Interviewer: What is the target?

Designer: It is a C40 family peptidase from Limnohabitans radicicola, possibly just one domain of the protein.

Interviewer: Here are the sequences, each numbered sequentially along its chain.

Target: MKVTADDVVRTARSWLGTPYHHQGRLKGVGVDCAGLLVGVAQELGLSDFDVMGYTMRPDGESLRRHCDMQMKSITREELAAGDVLLFTFDAHPGHLGILSTPEHLIHAYLPRRKVVEHGMDAWWWAQAAGFYRFPGVH

Starting nanobody: EVQLQASGGGLVQAGGSLRLSCAASRSISDYPVFGWYRQAPGKQRELVASISRRGLTYYPDSVKGRFAISRDNAENTVYLQMNSLKPEDTAVYYCNTQRDPERQFWGQGTQVTVSS

A model of the two together, with the target as the first chain:
């Protein structure tokens, strides 16, 4: 049975409210932006993710390298619900989230101190620096 | 801080084109992004185009391929070219800018009406 984009979104939504914790990986206890992606991938059995060797510090080059290694790079035009966005601030890629709809983002977001879901506005679209799809998803 | 003035709306037949302008009171190169939003009666305001300082654009599927946002830094103006207009594009169109996710600056709207 294949993992669908809807499965990704539903799984990501199950993390809503999980407190933000640097390098956290535990639903309901603590998670950071990369940890959310790792957690969703683990729950769905997308077994190509290496969770034991993952050091996910907010280092833009590290985040991009991990995304490039673990997921399919896609174009903005291929982007759909269930896909991953890499955001840069001042040209330094440093944040990750999952699209829940074509215009909504789920992410572990430090200023909100937890996993949240909100609409994408012009500002968030302007910060998007990379687009990715989990391997094994529809 | 910045004042935005949208113009160029009007009445147009389905299939027609309009170009909206958003004139800014300050240099548009100082702002990371400009967006065009629209609001039809009884609906929520929705983003229809955005352009970053570096020229990266976004369009929702409802207008992709029909709308084009552009900027002219020398004229401090952002444009929305709207082609192949449909009656469902009828709305008040607003331009906006932001320096961060919380603070938005809005222009007055310009009415676009697409008749069948």
């Amino acid at each position: 049975m294949k993992v669908t984009a809807d499965d990704v979104v539903r799984t990501a939504r199950s993390w809503l409210g999980t407190p933000y914790h640097h390098q956290g990986r535990l639903k309901g206890v603590g998670v950071d932006c990369a940890g959310l992606l790792v957690g969703v991938a683990q729950e769905l059995g997308l077994s190509d993710f290496d969770v034991m060797g993952y050091t996910m510090r907010p280092d833009g080059e590290s985040l991009r390298r991990h995304c490039d290694m673990q997921m399919k790079s896609i174009t903005r035009e291929e982007l759909a619900a269930g896909d991953v966005l890499l955001f840069t601030f001042d040209a330094h890629p440093g944040h990750l989230g999952i699209l829940s709809t074509p215009e909504h983002l789920i992410h572990a977001y430090l200023p909100r101190r937890k996993v949240v879901e909100h609409g994408m506005d012009a500002w968030w679209w302007a910060q998007a620096a990379g687009f990715y799809r989990f391997p094994g998803v529809h | 801080e910045v004042q935005l003035q949208a113009s160029g709306g009007g009445l147009v037949q389905a299939g027609g084109s309009l170009r909206l302008s958003c004139a800014a009171s300050r240099s548009i190169s100082d702002y990371p992004v400009f967006g065009w939003y629209r609001q039809a009666p009884g609906k929520q305001r929705e983003l229809v185009a955005s352009i970053s300082r570096r020229g990266l654009t976004y369009y929702p599927d409802s207008v992709k391929g029909r709308f084009a946002i552009s900027r002219d830094n020398a004229e401090n103006t952002v444009y929305l070219q709207m082609n192949s207009l449909k009656p469902e594009d009828t709305a008040v169109y607003y331009c906006n800018t932001q320096r961060d996710p919380e603070r938005q600056f809005w222009g007055q709207g310009t009415q676009v009406t697409v008749s069948s």

Where is the site?

Designer: It centers on the target's helical stretch A122 to Q127, with loop residues D121 and E103 and helix residue R76 nearby. All structures and outcomes here come from computational prediction, with no binding measured.

Interviewer: Each design modifies the best so far, the parent sequence. What does S50I/D100Y do to the nanobody?

Designer: It is predicted to be severely damaging. In the parent, S50 in CDR2 rests against target A122, while D100 in CDR3 only grazes target W123. Both replacements are bulkier and may crowd the helix, but no reliable binding pose emerges to show their contacts.

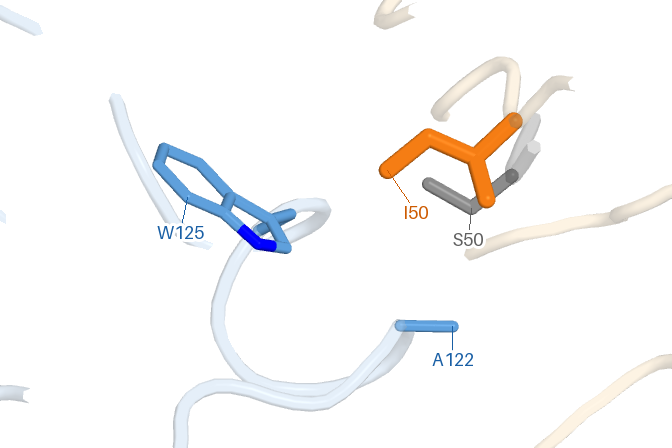
S50I near target A122 and W125, with the old side chain gray, the new one orange and target residues blue. These views use one predicted model apiece and draw its polar contacts as dashes; the text follows the consensus of the predictions, so the two can differ.

Interviewer: What about S50W/P101I?

Designer: The prediction is again heavily damaging. Tryptophan needs far more room than serine beside target A122. P101 lies against target W123, and isoleucine removes its ring's restraint on CDR3. Either could explain the uncertain placement.

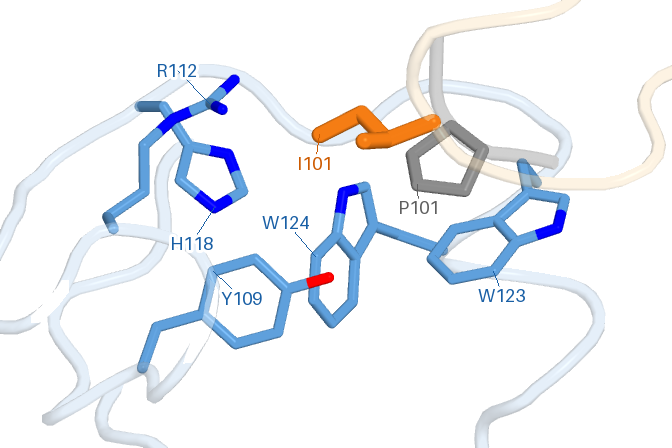
P101I with target Y109, R112, H118, W123 and W124.

Interviewer: And D100Y/P101M, both in CDR3?

Designer: That pair is predicted to be very damaging, with no trustworthy complex. Tyrosine and methionine often suit an aromatic surface like target W123, but here the proline's shape may matter more than added hydrophobic area.

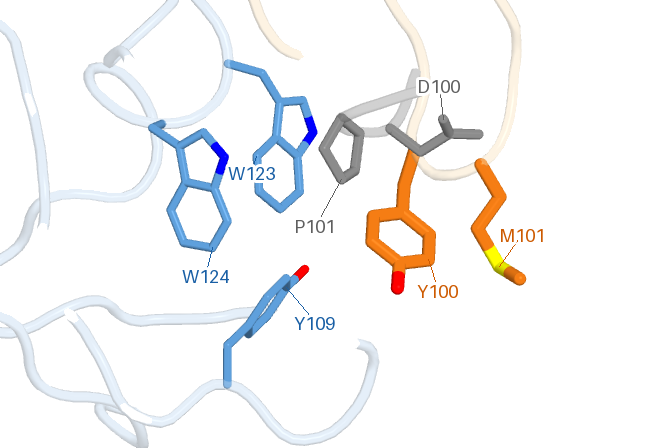
D100Y/P101M overlaid on the parent pose, near target Y109, W123 and W124.

Interviewer: How does V33I/S52T fare?

Designer: It is predicted to be strongly damaging. V33 in CDR1 meets target A122, W123 and A126, and S52 in CDR2 also meets A126. Each substitution adds just one carbon, so the loss of a dependable pose may mean there is little spare room.

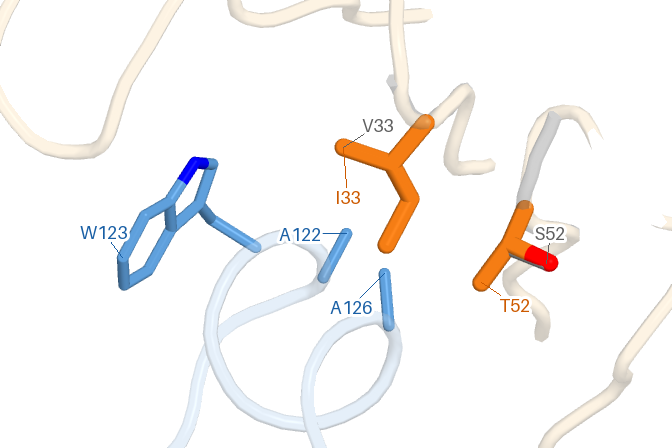
V33I/S52T overlaid on the parent pose, beside target A122, W123 and A126.

Interviewer: What happens with T57W/P101W?

Designer: A large damaging effect is predicted. T57 in CDR2 makes a backbone hydrogen bond to target R76, which a new side chain would not directly improve. The proline against target W123 also goes, and the arrangement becomes too uncertain to place either tryptophan.

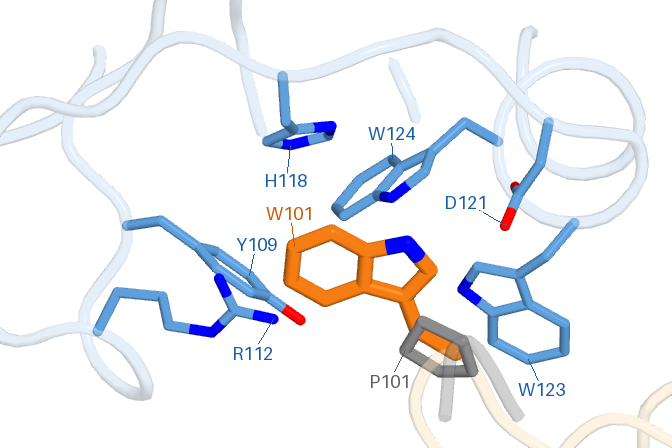
P101W among target Y109, R112, H118, D121, W123 and W124.

Interviewer: And P32F/Q98F?

Designer: These are predicted to be highly damaging together. P32 in CDR1 only brushes target W123 and A126, but Q98 in CDR3 lies against W123 and hydrogen-bonds to target D121. Phenylalanine cannot make that bond, which may contribute to the poorly defined complex.

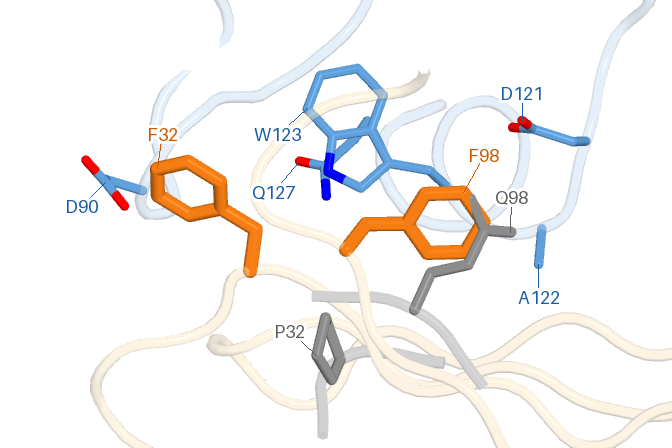
Q98F and P32F with target D90, D121, A122, W123 and Q127.

Interviewer: What does V33A/Y58H do?

Designer: It is predicted to be advantageous and becomes the parent sequence. A33 keeps the contact with target A122, giving up W123 and A126. In CDR2, Y58 lay against target R76 and W125, whereas H58 keeps W125 and both touches and hydrogen-bonds to target E103. Histidine offers a compact ring with a donor suited to a carboxylate. The nanobody's L56 also gains contact with R76, and its P60 with E103, although Q98 loses its bond to D121. The fit may have shifted slightly, but neither substitution can be credited alone.

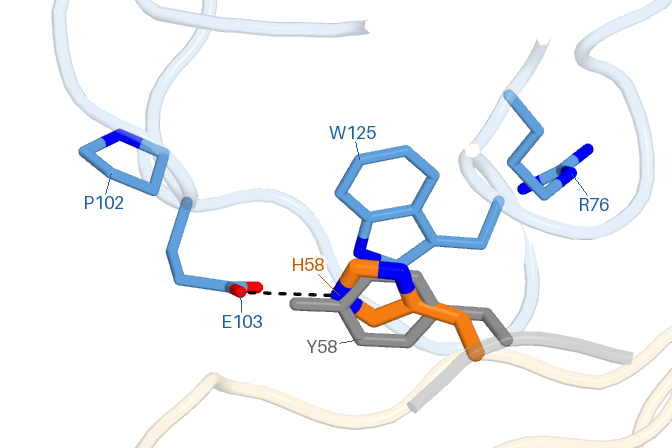
Y58H with target R76, P102, E103 and W125.

Interviewer: On that parent, what about S50I/Y59Q?

Designer: The pair is predicted to be severely damaging, leaving no credible pose. Isoleucine again replaces the small serine against target A122. Y59 in CDR2 hardly reaches target E103, though it could help support its own loop.

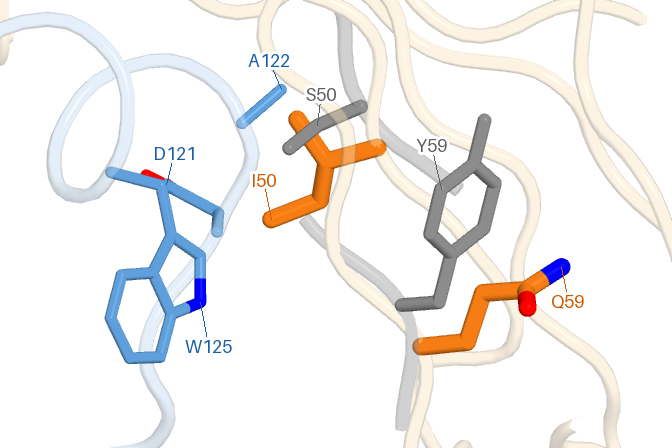
S50I/Y59Q with target D121, A122 and W125.

Interviewer: And H58Y/P101V?

Designer: This is predicted to be very damaging. It removes the histidine bonded to target E103 and the proline against target W123. The starting design accommodated Y58, so tyrosine alone is an incomplete explanation for the unresolved placement.

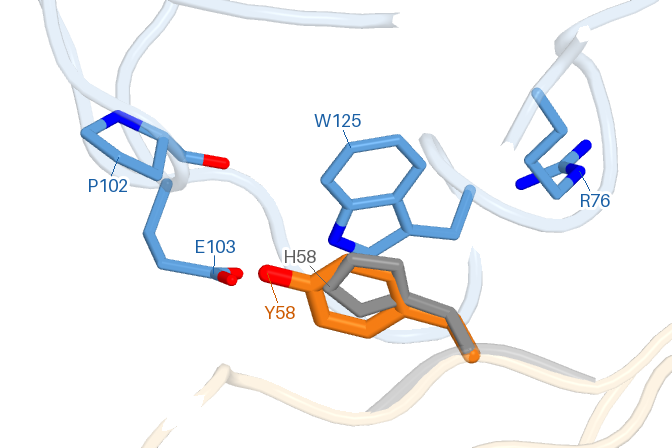
H58Y overlaid on the parent pose, near target R76, P102, E103 and W125.

Interviewer: How about A33M/D100N?

Designer: The predicted effect is strongly damaging, with no convincing docking. Methionine may be too long for alanine's place against target A122, consistent with the isoleucine design. Asparagine also removes a charge at the edge of target W123, and the effects cannot be separated.

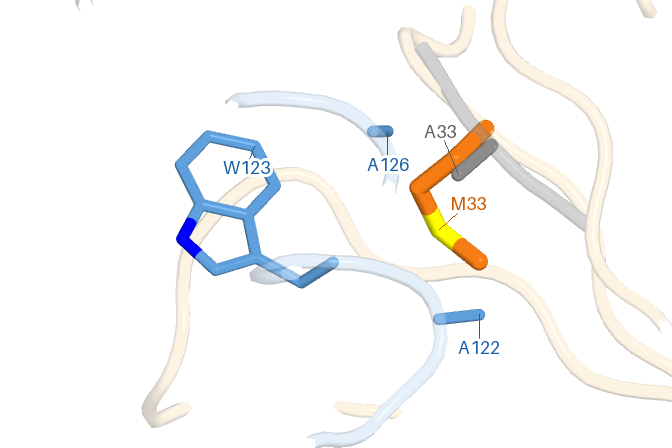
A33M beside target A122, W123 and A126.

Interviewer: What comes of F34V/S50D?

Designer: It is predicted to be heavily damaging, and the complex is indeterminate. F34 in CDR1 scarcely meets target A122 and may mainly support the fold. Aspartate enlarges S50 against A122 and brings a negative charge near target D121.

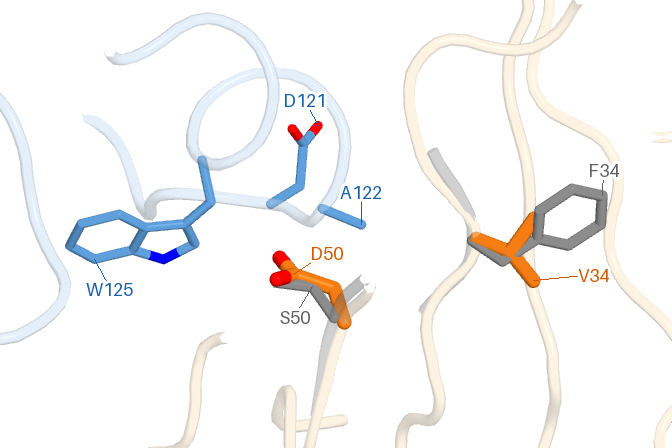
S50D/F34V overlaid on the parent pose, near target D121, A122 and W125.

Interviewer: And S50R/P101G?

Designer: This too is predicted to be highly damaging, without a settled pose. Arginine has the opposite charge to aspartate, but like every replacement for S50 it is larger, suggesting limited space at target A122. Glycine removes the ring that met target W123 and probably loosens CDR3.

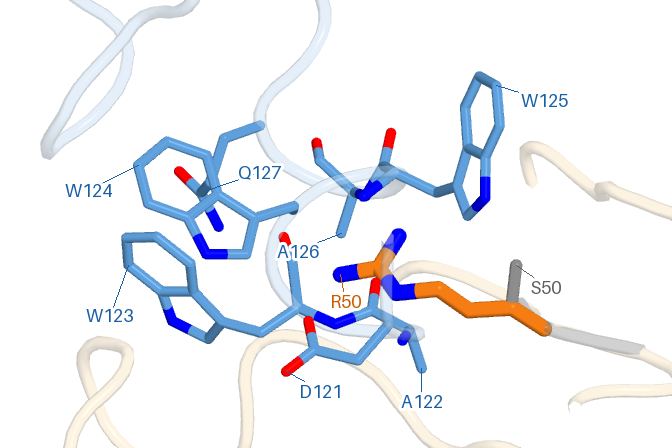
S50R overlaid on the parent pose, beside target D121 through Q127.

Interviewer: What does G35L/D100N do?

Designer: Severely damaging is the prediction, and no new contacts can be trusted. G35 in CDR1 only skims target A122, but its lack of a side chain may leave room that leucine fills. The accompanying change near target W123 prevents firm attribution.

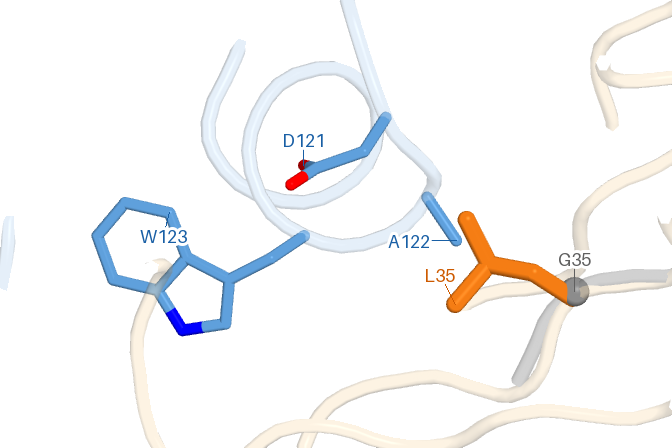
G35L overlaid on the parent pose, near target D121, A122 and W123.

Interviewer: And H58K/Y59F?

Designer: A large damaging effect is predicted, with the placement uncertain. Lysine could in principle pair with target E103, but it lacks the ring that H58 sets against target W125. Y59, only marginally in contact with E103, loses its hydroxyl as well.

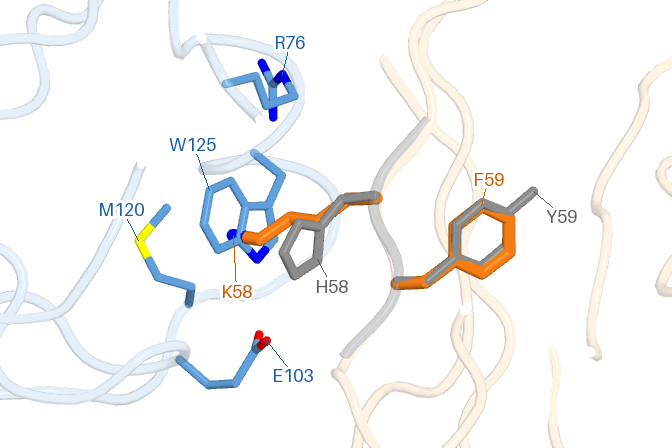
H58K/Y59F overlaid on the parent pose, with target R76, E103, M120 and W125.

Interviewer: What about Y31F/D100S?

Designer: It is predicted to be advantageous, so both substitutions are carried forward. Neither tyrosine nor phenylalanine at CDR1 position 31 contacts the target consistently, and S100 grazes target W123 just as aspartate did. Elsewhere, Q98 regains its hydrogen bond to target D121. A subtle loop adjustment is possible, but the substituted residues' own contacts do not explain the gain.

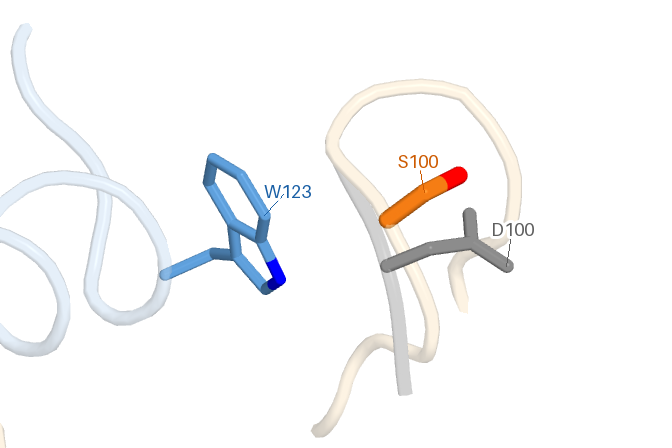
D100S beside target W123.

Interviewer: And G35I/R99M?

Designer: These are predicted to be strongly damaging, with no reliable complex. Isoleucine, like leucine, adds bulk where glycine skirts target A122. R99 in CDR3 has only slight contact with target W123, so any effect of methionine may be indirect.

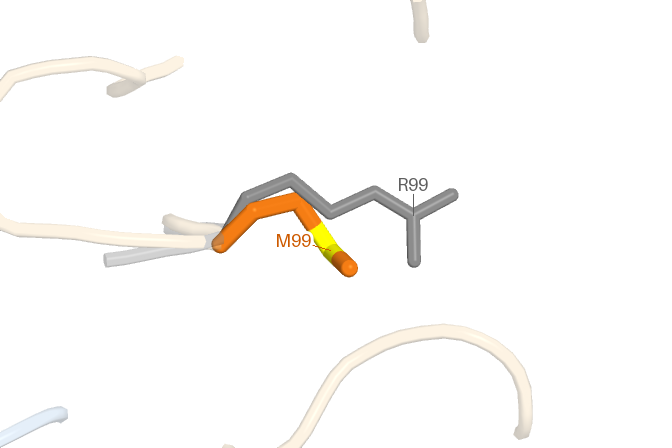
R99M overlaid on the parent pose, with no target residue close enough to be drawn.

Interviewer: Which design is best overall?

Designer: The one carrying Y31F/V33A/Y58H/D100S. It is predicted to be far better than the start, with a confidently modelled interface.

Its sequence is: EVQLQASGGGLVQAGGSLRLSCAASRSISDFPAFGWYRQAPGKQRELVASISRRGLTHYPDSVKGRFAISRDNAENTVYLQMNSLKPEDTAVYYCNTQRSPERQFWGQGTQVTVSS

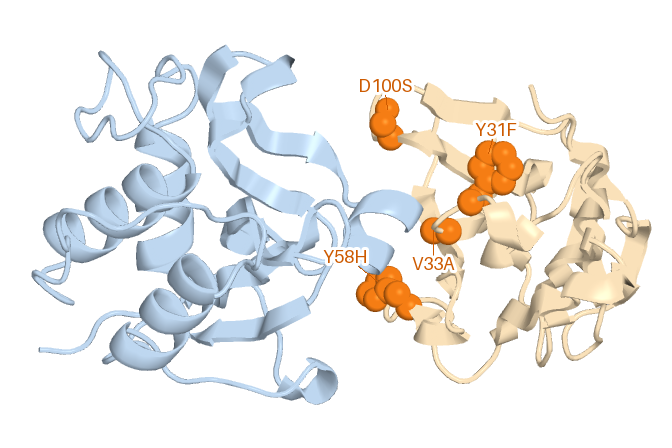
The whole final complex, with the target pale blue, the nanobody pale orange and the side chains that differ from the start as orange spheres.

Interviewer: So what does this target want from a binder?

Designer: The predictions favor small residues facing the helix: the nanobody's A33 and S50 against target A122, G35 nearby, and S52 against target A126. In the framework, Y37 hydrogen-bonds to the backbone of A122 and joins L47 against target D121.

They also favor a compact polar ring at nanobody position 58, where histidine in the final model hydrogen-bonds to target R76, E103 and W125, with P60 also meeting E103. In CDR3, Q98 supplies a donor for target D121 and lies against W123, while P101 rests against target W123 and W124.

The changes to avoid appear to be extra bulk around target A122, replacing the nanobody's P101, and losing the hydrogen-bonding side chain at 98 or the ring at 58. Because every design changes two residues, these preferences remain inferences from the predictions.